The target is a death domain-containing protein from octopus, possibly a single domain of it.

Target sequence: MAQVECSKLNEELLEKVSKKIGNRWQQIGRELELKQAQLEVFKKDFPNDHIKHAHLMLLKWFTTCDPAKRTLKTLRDALEDAECTEAVACLPSEAK

Starting nanobody binder, numbered sequentially like the target: EVQLVESGGGLVQAGGSLRLSCVASGITISNHMLAWYRQPPGNERDWVATIAGKYILYADSVKGRFTVSRDNAKNTLYLQMNSLEPEDTATYYCWDYNSEIWGQGTLVTVSS

Every structure and outcome here is computed, and none has been measured.

## Mutant 1: positions 31 and 57

The binder's asparagine 31 changes to glycine in CDR1, and leucine 57 to tyrosine in CDR2. Asn31 only grazes the target's Thr63, while Leu57 rests on the target's Leu56.

Predicted affinity rises, and this mutant becomes the running best. Gly31 remains marginal, but Tyr57 spreads across the target's Lys52, His55 and Leu56 and hydrogen-bonds to His55. Nearby, the binder's Lys54 gains a backbone hydrogen bond to the target's Glu11 and a salt bridge to Glu12. The broader CDR2 contact probably helps, although glycine may also contribute.

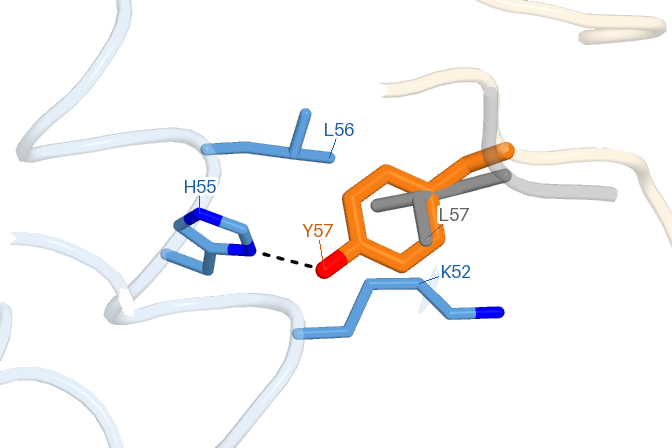
Leucine 57 to tyrosine beside Lys52, His55 and Leu56, with the old side chain gray, the new one orange and target residues blue. The close-ups each come from a single predicted structure, whose polar contacts are dashed; the discussion ignores those that don't recur across predictions.

## Mutant 2: positions 53 and 55

Two CDR2 replacements follow: glycine 53 to leucine and tyrosine 55 to threonine. Gly53 hardly reaches the target's Glu11. Tyr55 lies against the target's Glu11, Glu15, His55 and Leu59, hydrogen-bonding to Glu15 and the Glu11 backbone.

The modelled interface improves, and both replacements join the running best. Leu53 nestles against the target's Glu11, Phe62 and Thr63. Thr55 keeps the His55 and Leu59 contacts and bonds to Glu11 through both backbone and side chain. These gains appear to outweigh losing the Glu15 bond and the Glu12 salt bridge.

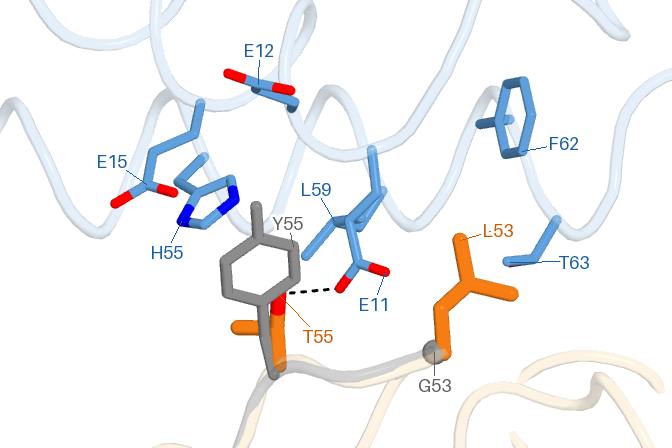
Glycine 53 to leucine and tyrosine 55 to threonine, with the target's Glu11, Glu15, His55, Leu59, Phe62 and Thr63.

## Mutant 3: positions 97 and 98

In CDR3, tyrosine 97 changes to leucine and asparagine 98 to aspartate. Tyr97 lies against the target's Gln38, Phe42 and Lys60; Asn98 touches Thr64 and hydrogen-bonds to the Thr63 backbone.

This mutant is predicted to bind worse than the running best and is set aside. Leu97 retains Phe42 and makes a backbone hydrogen bond to Lys60, while Asp98 forms a salt bridge with that lysine. The new polar contacts may not repay the loss of the broad aromatic face.

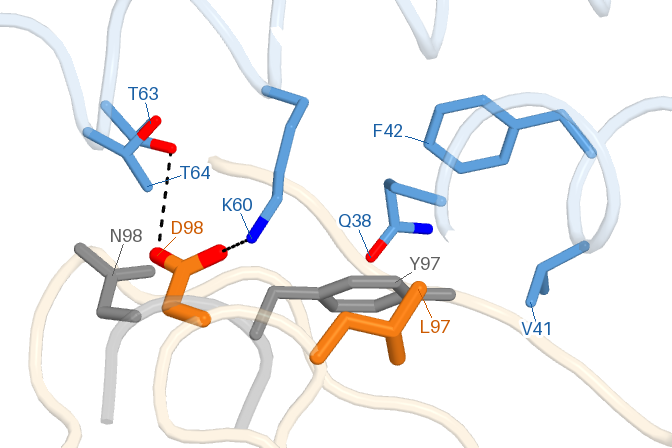
Tyrosine 97 to leucine and asparagine 98 to aspartate, with the target's Gln38, Phe42, Lys60, Thr63 and Thr64.

## Mutant 4: positions 52 and 97

The replacements are alanine 52 to glycine, in CDR2, and tyrosine 97 to tryptophan. Ala52 touches the target's Leu59, and Tyr97 covers Gln38, Phe42 and Lys60.

Predicted affinity falls sharply, so the running best stands. Trp97 keeps all of tyrosine's partners and adds Val41, but Gly52 makes no stable contact, and the binder's Met33 loses the target's Leu56. Removing the methyl group may loosen the hydrophobic center, or the larger ring may shift the fit.

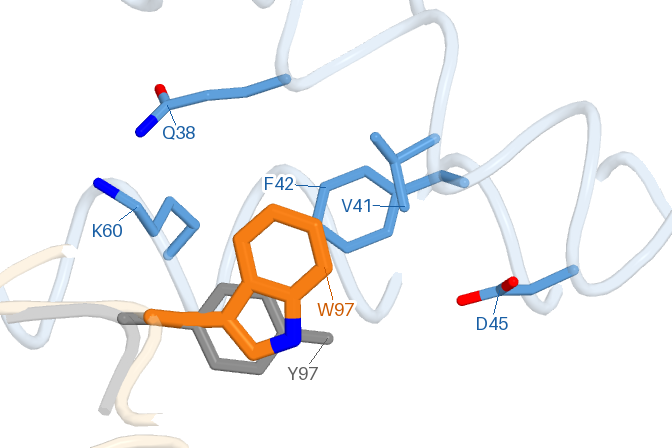
Tyrosine 97 to tryptophan, with the target's Gln38, Val41, Phe42 and Lys60.

## Mutant 5: positions 53 and 55

Here leucine 53 changes to valine and threonine 55 to proline. Leu53 meets the target's Glu11, Phe62 and Thr63; Thr55 bonds to Glu11 and touches His55 and Leu59.

The modelled interface deteriorates badly, and neither replacement is kept. The shorter Val53 merely brushes Glu11. Pro55 still touches His55 and Leu59 but has neither a backbone NH nor a hydroxyl to offer Glu11. The loop probably suffers from losing packing and hydrogen bonds together.

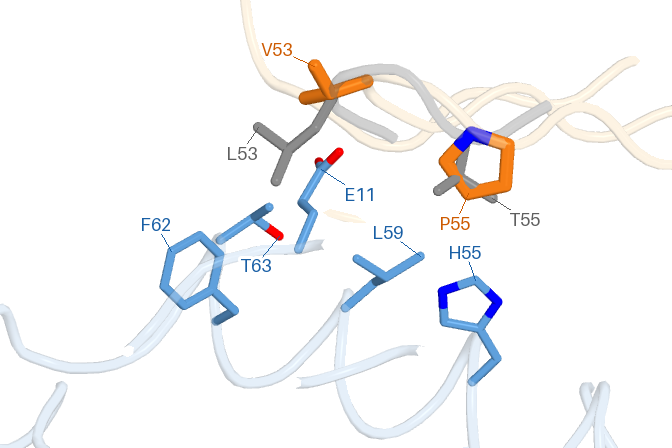
Leucine 53 to valine and threonine 55 to proline, with the target's Glu11, His55, Leu59, Phe62 and Thr63.

## Mutant 6: positions 57 and 97

This mutant combines tyrosine 57 to alanine with tyrosine 97 to phenylalanine. The first ring covers the target's Lys52, His55 and Leu56, the second Gln38, Phe42 and Lys60.

It is predicted to bind far more weakly than the running best and is dropped. Phe97 preserves tyrosine's contacts, whereas Ala57 has no lasting hold on the target. The vacated space at 57 is the likelier cause, though a role for the Tyr97 hydroxyl cannot be excluded.

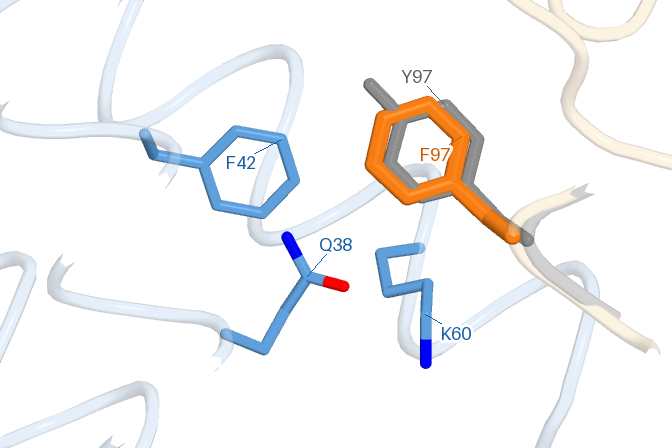
Tyrosine 97 to phenylalanine, with the target's Gln38, Phe42 and Lys60.

## Mutant 7: positions 52 and 97

Alanine 52 changes to serine and tyrosine 97 to asparagine. The old residues rest on the target's Leu59 and on Gln38, Phe42 and Lys60, respectively.

Predicted affinity falls far below that of the running best, which stays. Ser52 only skims Leu59 and Thr63, and Asn97 hydrogen-bonds to Gln38 and Lys60 but leaves Phe42. The binder's Tyr57 also stops packing against the target's His55. Small polar groups seem poor substitutes beside leucine and phenylalanine.

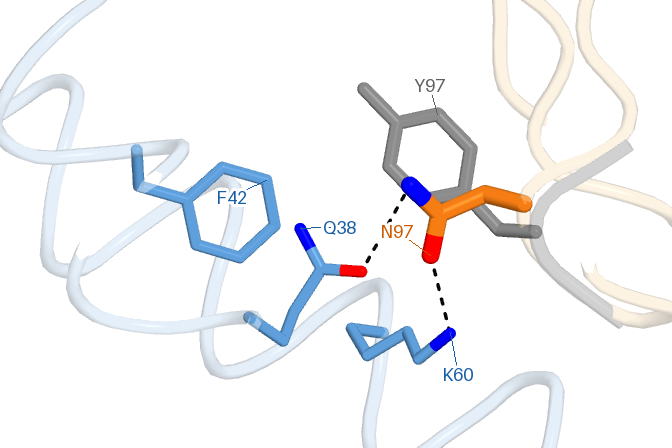
Tyrosine 97 to asparagine, with the target's Gln38, Phe42 and Lys60.

## Mutant 8: positions 57 and 100

Tyrosine 57 to alanine is now paired with glutamate 100 to aspartate, in CDR3. Tyr57 spans the target's Lys52, His55 and Leu56, and Glu100 forms a salt bridge with Lys35.

The mutant is predicted to bind much worse and is discarded. Neither new residue holds a stable contact; aspartate keeps the charge but is apparently too short for Lys35. Two large predicted losses now share Ala57, which suggests that this position needs bulk.

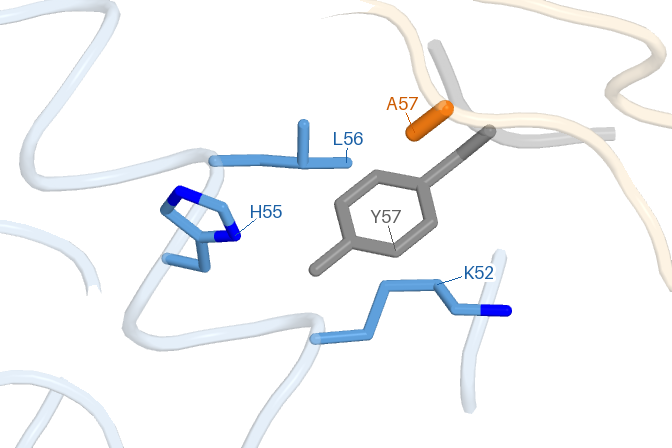
Tyrosine 57 to alanine, with the target's Lys52, His55 and Leu56.

## Mutant 9: positions 57 and 98

The replacements are tyrosine 57 to arginine and asparagine 98 to histidine. Tyr57 covers the target's Lys52, His55 and Leu56; Asn98 contacts Thr64 and the Thr63 backbone.

Again the modelled interface deteriorates greatly, leaving the running best in place. Arg57 retains only the hydrogen bond to His55, and His98 only the Thr64 contact. The binder's Leu53 also slips off Phe62 and Thr63. A positive charge near the target's Lys52 may add to the cost of lost packing.

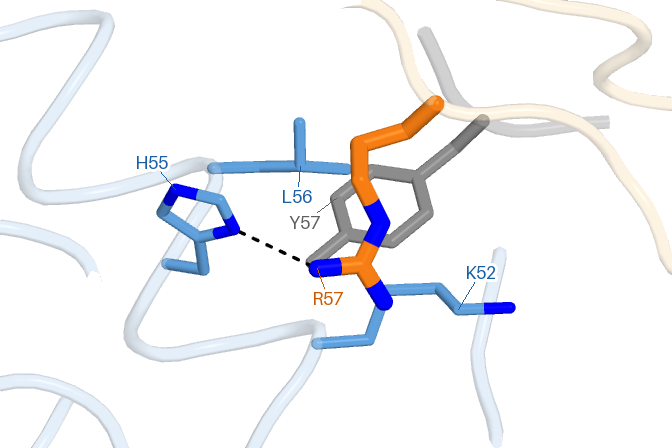
Tyrosine 57 to arginine, with the target's Lys52, His55 and Leu56.

## Mutant 10: positions 52 and 55

Alanine 52 changes to methionine and threonine 55 to histidine. Both old residues touch the target's Leu59, and Thr55 also meets His55 and bonds to Glu11.

A steep fall in predicted affinity rules this pair out. Met52 reaches Leu59 and Thr63. The binder's new histidine touches the target's Glu11 and His55 and bonds to Glu15, but gives up Leu59 and the Glu11 hydrogen bonds. Two larger side chains may crowd a closely fitted loop.

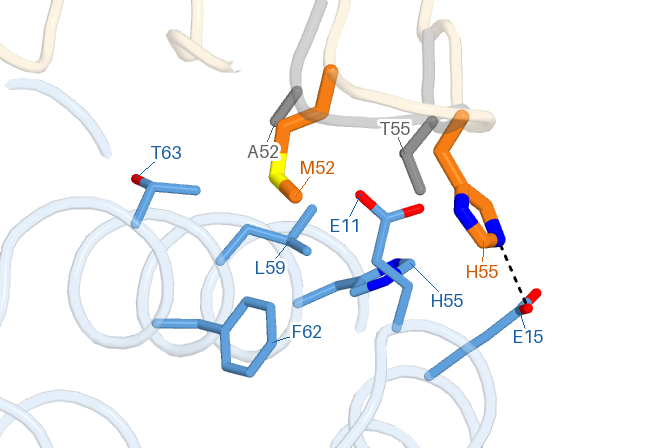
Alanine 52 to methionine and threonine 55 to histidine, with the target's Glu11, Glu15, His55, Leu59 and Thr63.

## Mutant 11: positions 53 and 58

In CDR2, leucine 53 changes to lysine and tyrosine 58 to aspartate. Leu53 sits against the target's Glu11, Phe62 and Thr63, while Tyr58 has no regular partner on the target.

The mutant is predicted to bind more weakly, and the running best is retained. Lys53 makes only a backbone hydrogen bond to Glu11, with no salt bridge, and Asp58 stays out of contact. Lost hydrophobic packing at 53 is the probable reason, although position 58 could act indirectly.

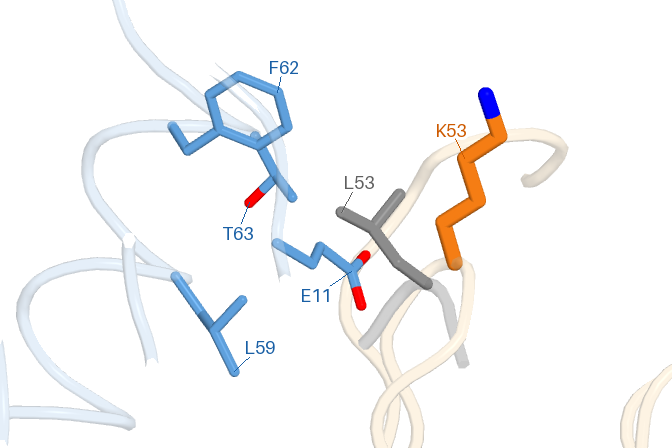
Leucine 53 to lysine, with the target's Glu11, Leu59, Phe62 and Thr63.

## Mutant 12: positions 57 and 97

Next come tyrosine 57 to lysine and tyrosine 97 to isoleucine. Tyr57 lies over the target's Lys52, His55 and Leu56, and Tyr97 over Gln38, Phe42 and Lys60.

Predicted affinity falls heavily, and neither replacement is carried forward. Lys57 keeps His55 and Leu56 but not Lys52, and Ile97 touches only Lys60. The binder's Glu100 also loses its salt bridge. Neither side chain appears to replace the surface of a ring.

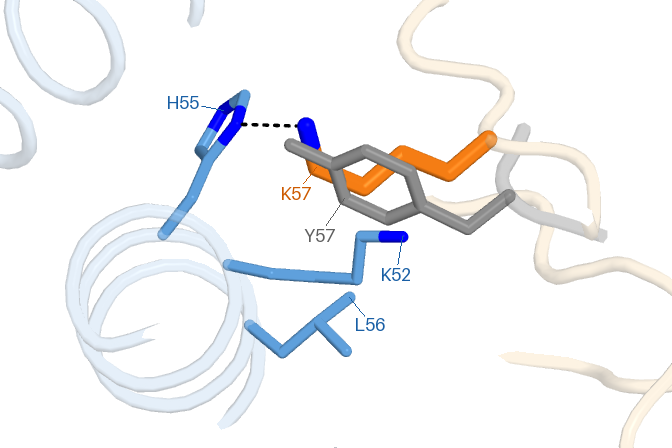
Tyrosine 57 to lysine, with the target's Lys52, His55 and Leu56.

## Mutant 13: positions 52 and 55

Alanine 52 changes to leucine and threonine 55 to aspartate. Ala52 rests on the target's Leu59, as does Thr55, which also touches His55 and bonds to Glu11.

This mutant is predicted to bind far worse and is rejected. Its placement on the target is too uncertain for contacts to explain the result. Crowding at 52, or repulsion between Asp55 and the target's Glu11 and Glu15, is plausible.

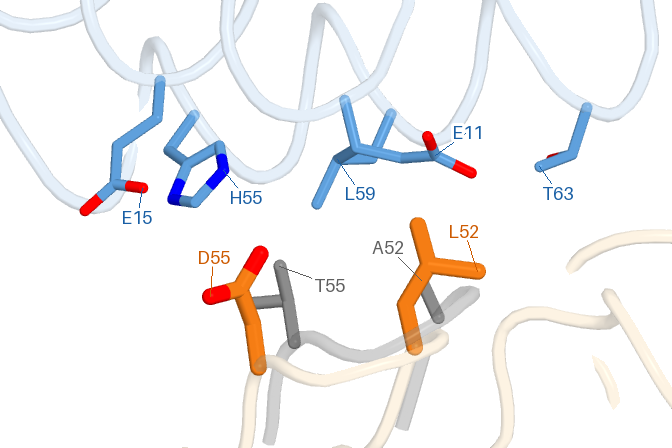
Alanine 52 to leucine and threonine 55 to aspartate, with the target's Glu11, Glu15, His55 and Leu59.

## Mutant 14: positions 53 and 54

The replacements are leucine 53 to asparagine and lysine 54 to arginine. Leu53 contacts the target's Glu11, Phe62 and Thr63, and Lys54 bonds to Glu11 through its backbone.

The modelled interface deteriorates, so the running best holds. Arg54 keeps the backbone bond, and Asn53 hydrogen-bonds to Glu11 but abandons Phe62 and Thr63. The binder's Ala52 loses Leu59, and Thr55 its backbone bond. As with valine and lysine, losing leucine's packing is the likely cost.

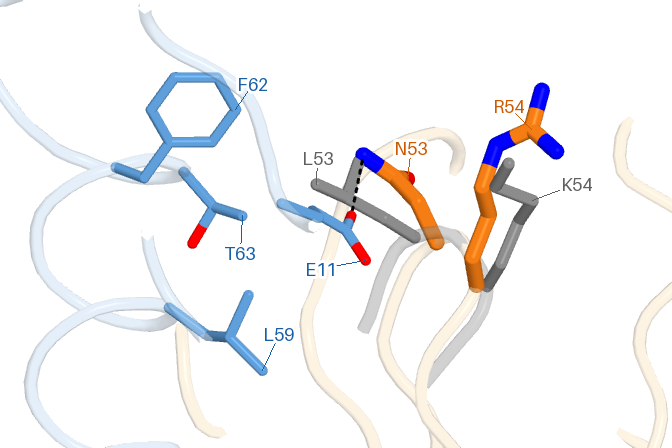
Leucine 53 to asparagine and lysine 54 to arginine, with the target's Glu11, Leu59, Phe62 and Thr63.

## Mutant 15: positions 54 and 97

Lysine 54 to arginine is combined with tyrosine 97 to valine. The Lys54 backbone bonds to the target's Glu11, and Tyr97 covers Gln38, Phe42 and Lys60.

Predicted affinity falls, and the pair is not adopted. Arg54 adds a salt bridge with Glu11, but Val97 reaches only Lys60. An added ion pair again seems unable to offset the missing ring.

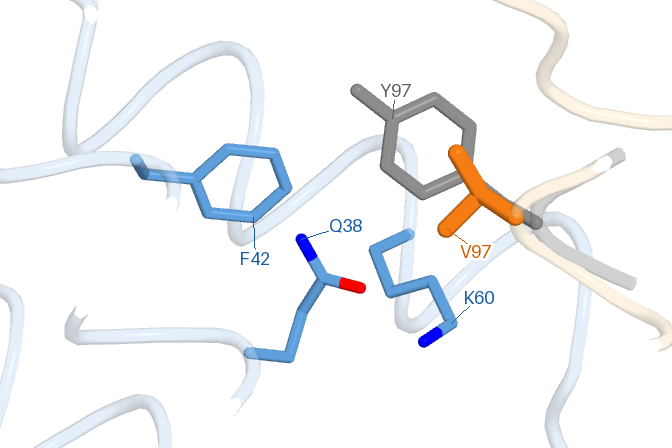
Tyrosine 97 to valine, with the target's Gln38, Phe42 and Lys60.

## Mutant 16: positions 54 and 57

Lysine 54 changes to glutamate and tyrosine 57 to leucine. Lys54 makes its backbone bond to the target's Glu11, while Tyr57 spans Lys52, His55 and Leu56.

Predicted affinity is about the same, and the running best stays. Glu54 preserves the backbone bond despite the reversed charge and also leans on Glu11. Leu57 touches His55 and Leu56 without a hydrogen bond. Hydrophobic bulk may therefore suffice at 57, unless Glu54 masks a loss, and tyrosine cannot take sole credit for the gain in mutant 1.

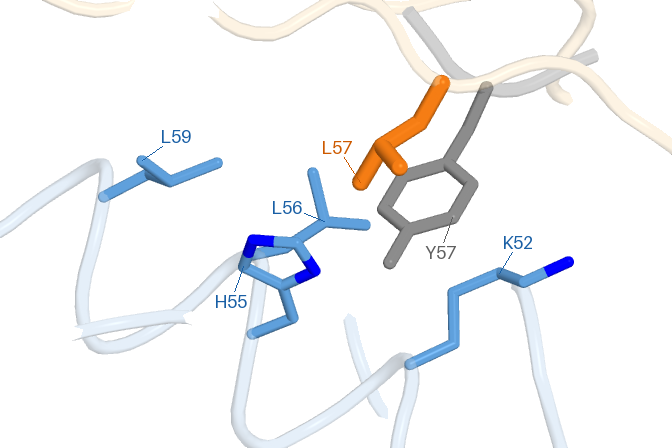
Tyrosine 57 to leucine, with the target's Lys52, His55, Leu56 and Leu59.

## The overall best design

Mutant 2 is the overall best, carrying Gly31, Leu53, Thr55 and Tyr57. It is predicted to bind far more tightly than the starting nanobody, with moderate confidence in the modelled interface.

Final sequence: EVQLVESGGGLVQAGGSLRLSCVASGITISGHMLAWYRQPPGNERDWVATIALKTIYYADSVKGRFTVSRDNAKNTLYLQMNSLEPEDTATYYCWDYNSEIWGQGTLVTVSS

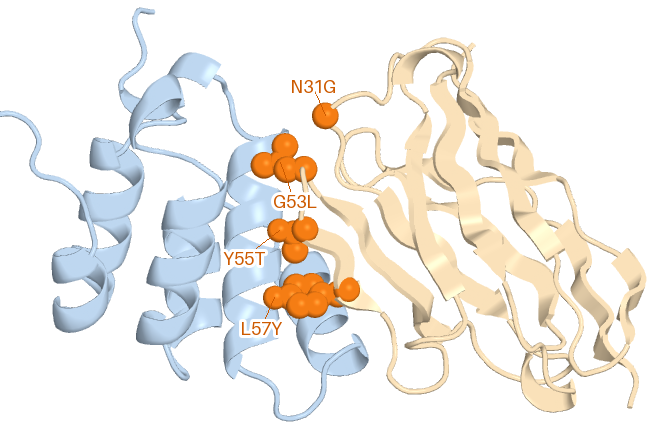
The final complex, with the target pale blue, the binder pale orange and side chains that differ from the start as orange spheres.

## What this target wants

The predictions favor nonpolar cover for the target's helical surface, though paired replacements make each preference an inference. The binder's Met33 lies across Phe42, Leu56, Leu59 and Lys60, while its framework residues Tyr37 and Trp47 meet Asp45; none of the three is varied here.

In CDR2, the predictions favor a small alanine at 52 against the target's Leu59, leucine at 53 to reach Phe62 and Thr63, and threonine at 55 to hydrogen-bond with Glu11. Position 54 works mainly through its backbone and appears tolerant of charge. Position 57 suits a large uncharged residue, tyrosine or perhaps leucine, over the target's His55 and Leu56. In CDR3, the favored residues are tyrosine at 97 across Gln38, Phe42 and Lys60, asparagine at 98 beside Thr63, and glutamate at 100 to reach Lys35.

The predictions argue against removing or enlarging the side chain at 52, short or polar residues at 53, proline, histidine or aspartate at 55, alanine or a positive charge at 57, and losing the ring at 97. Extra hydrogen bonds and salt bridges do not appear to repay the loss of well-fitted hydrophobic contact.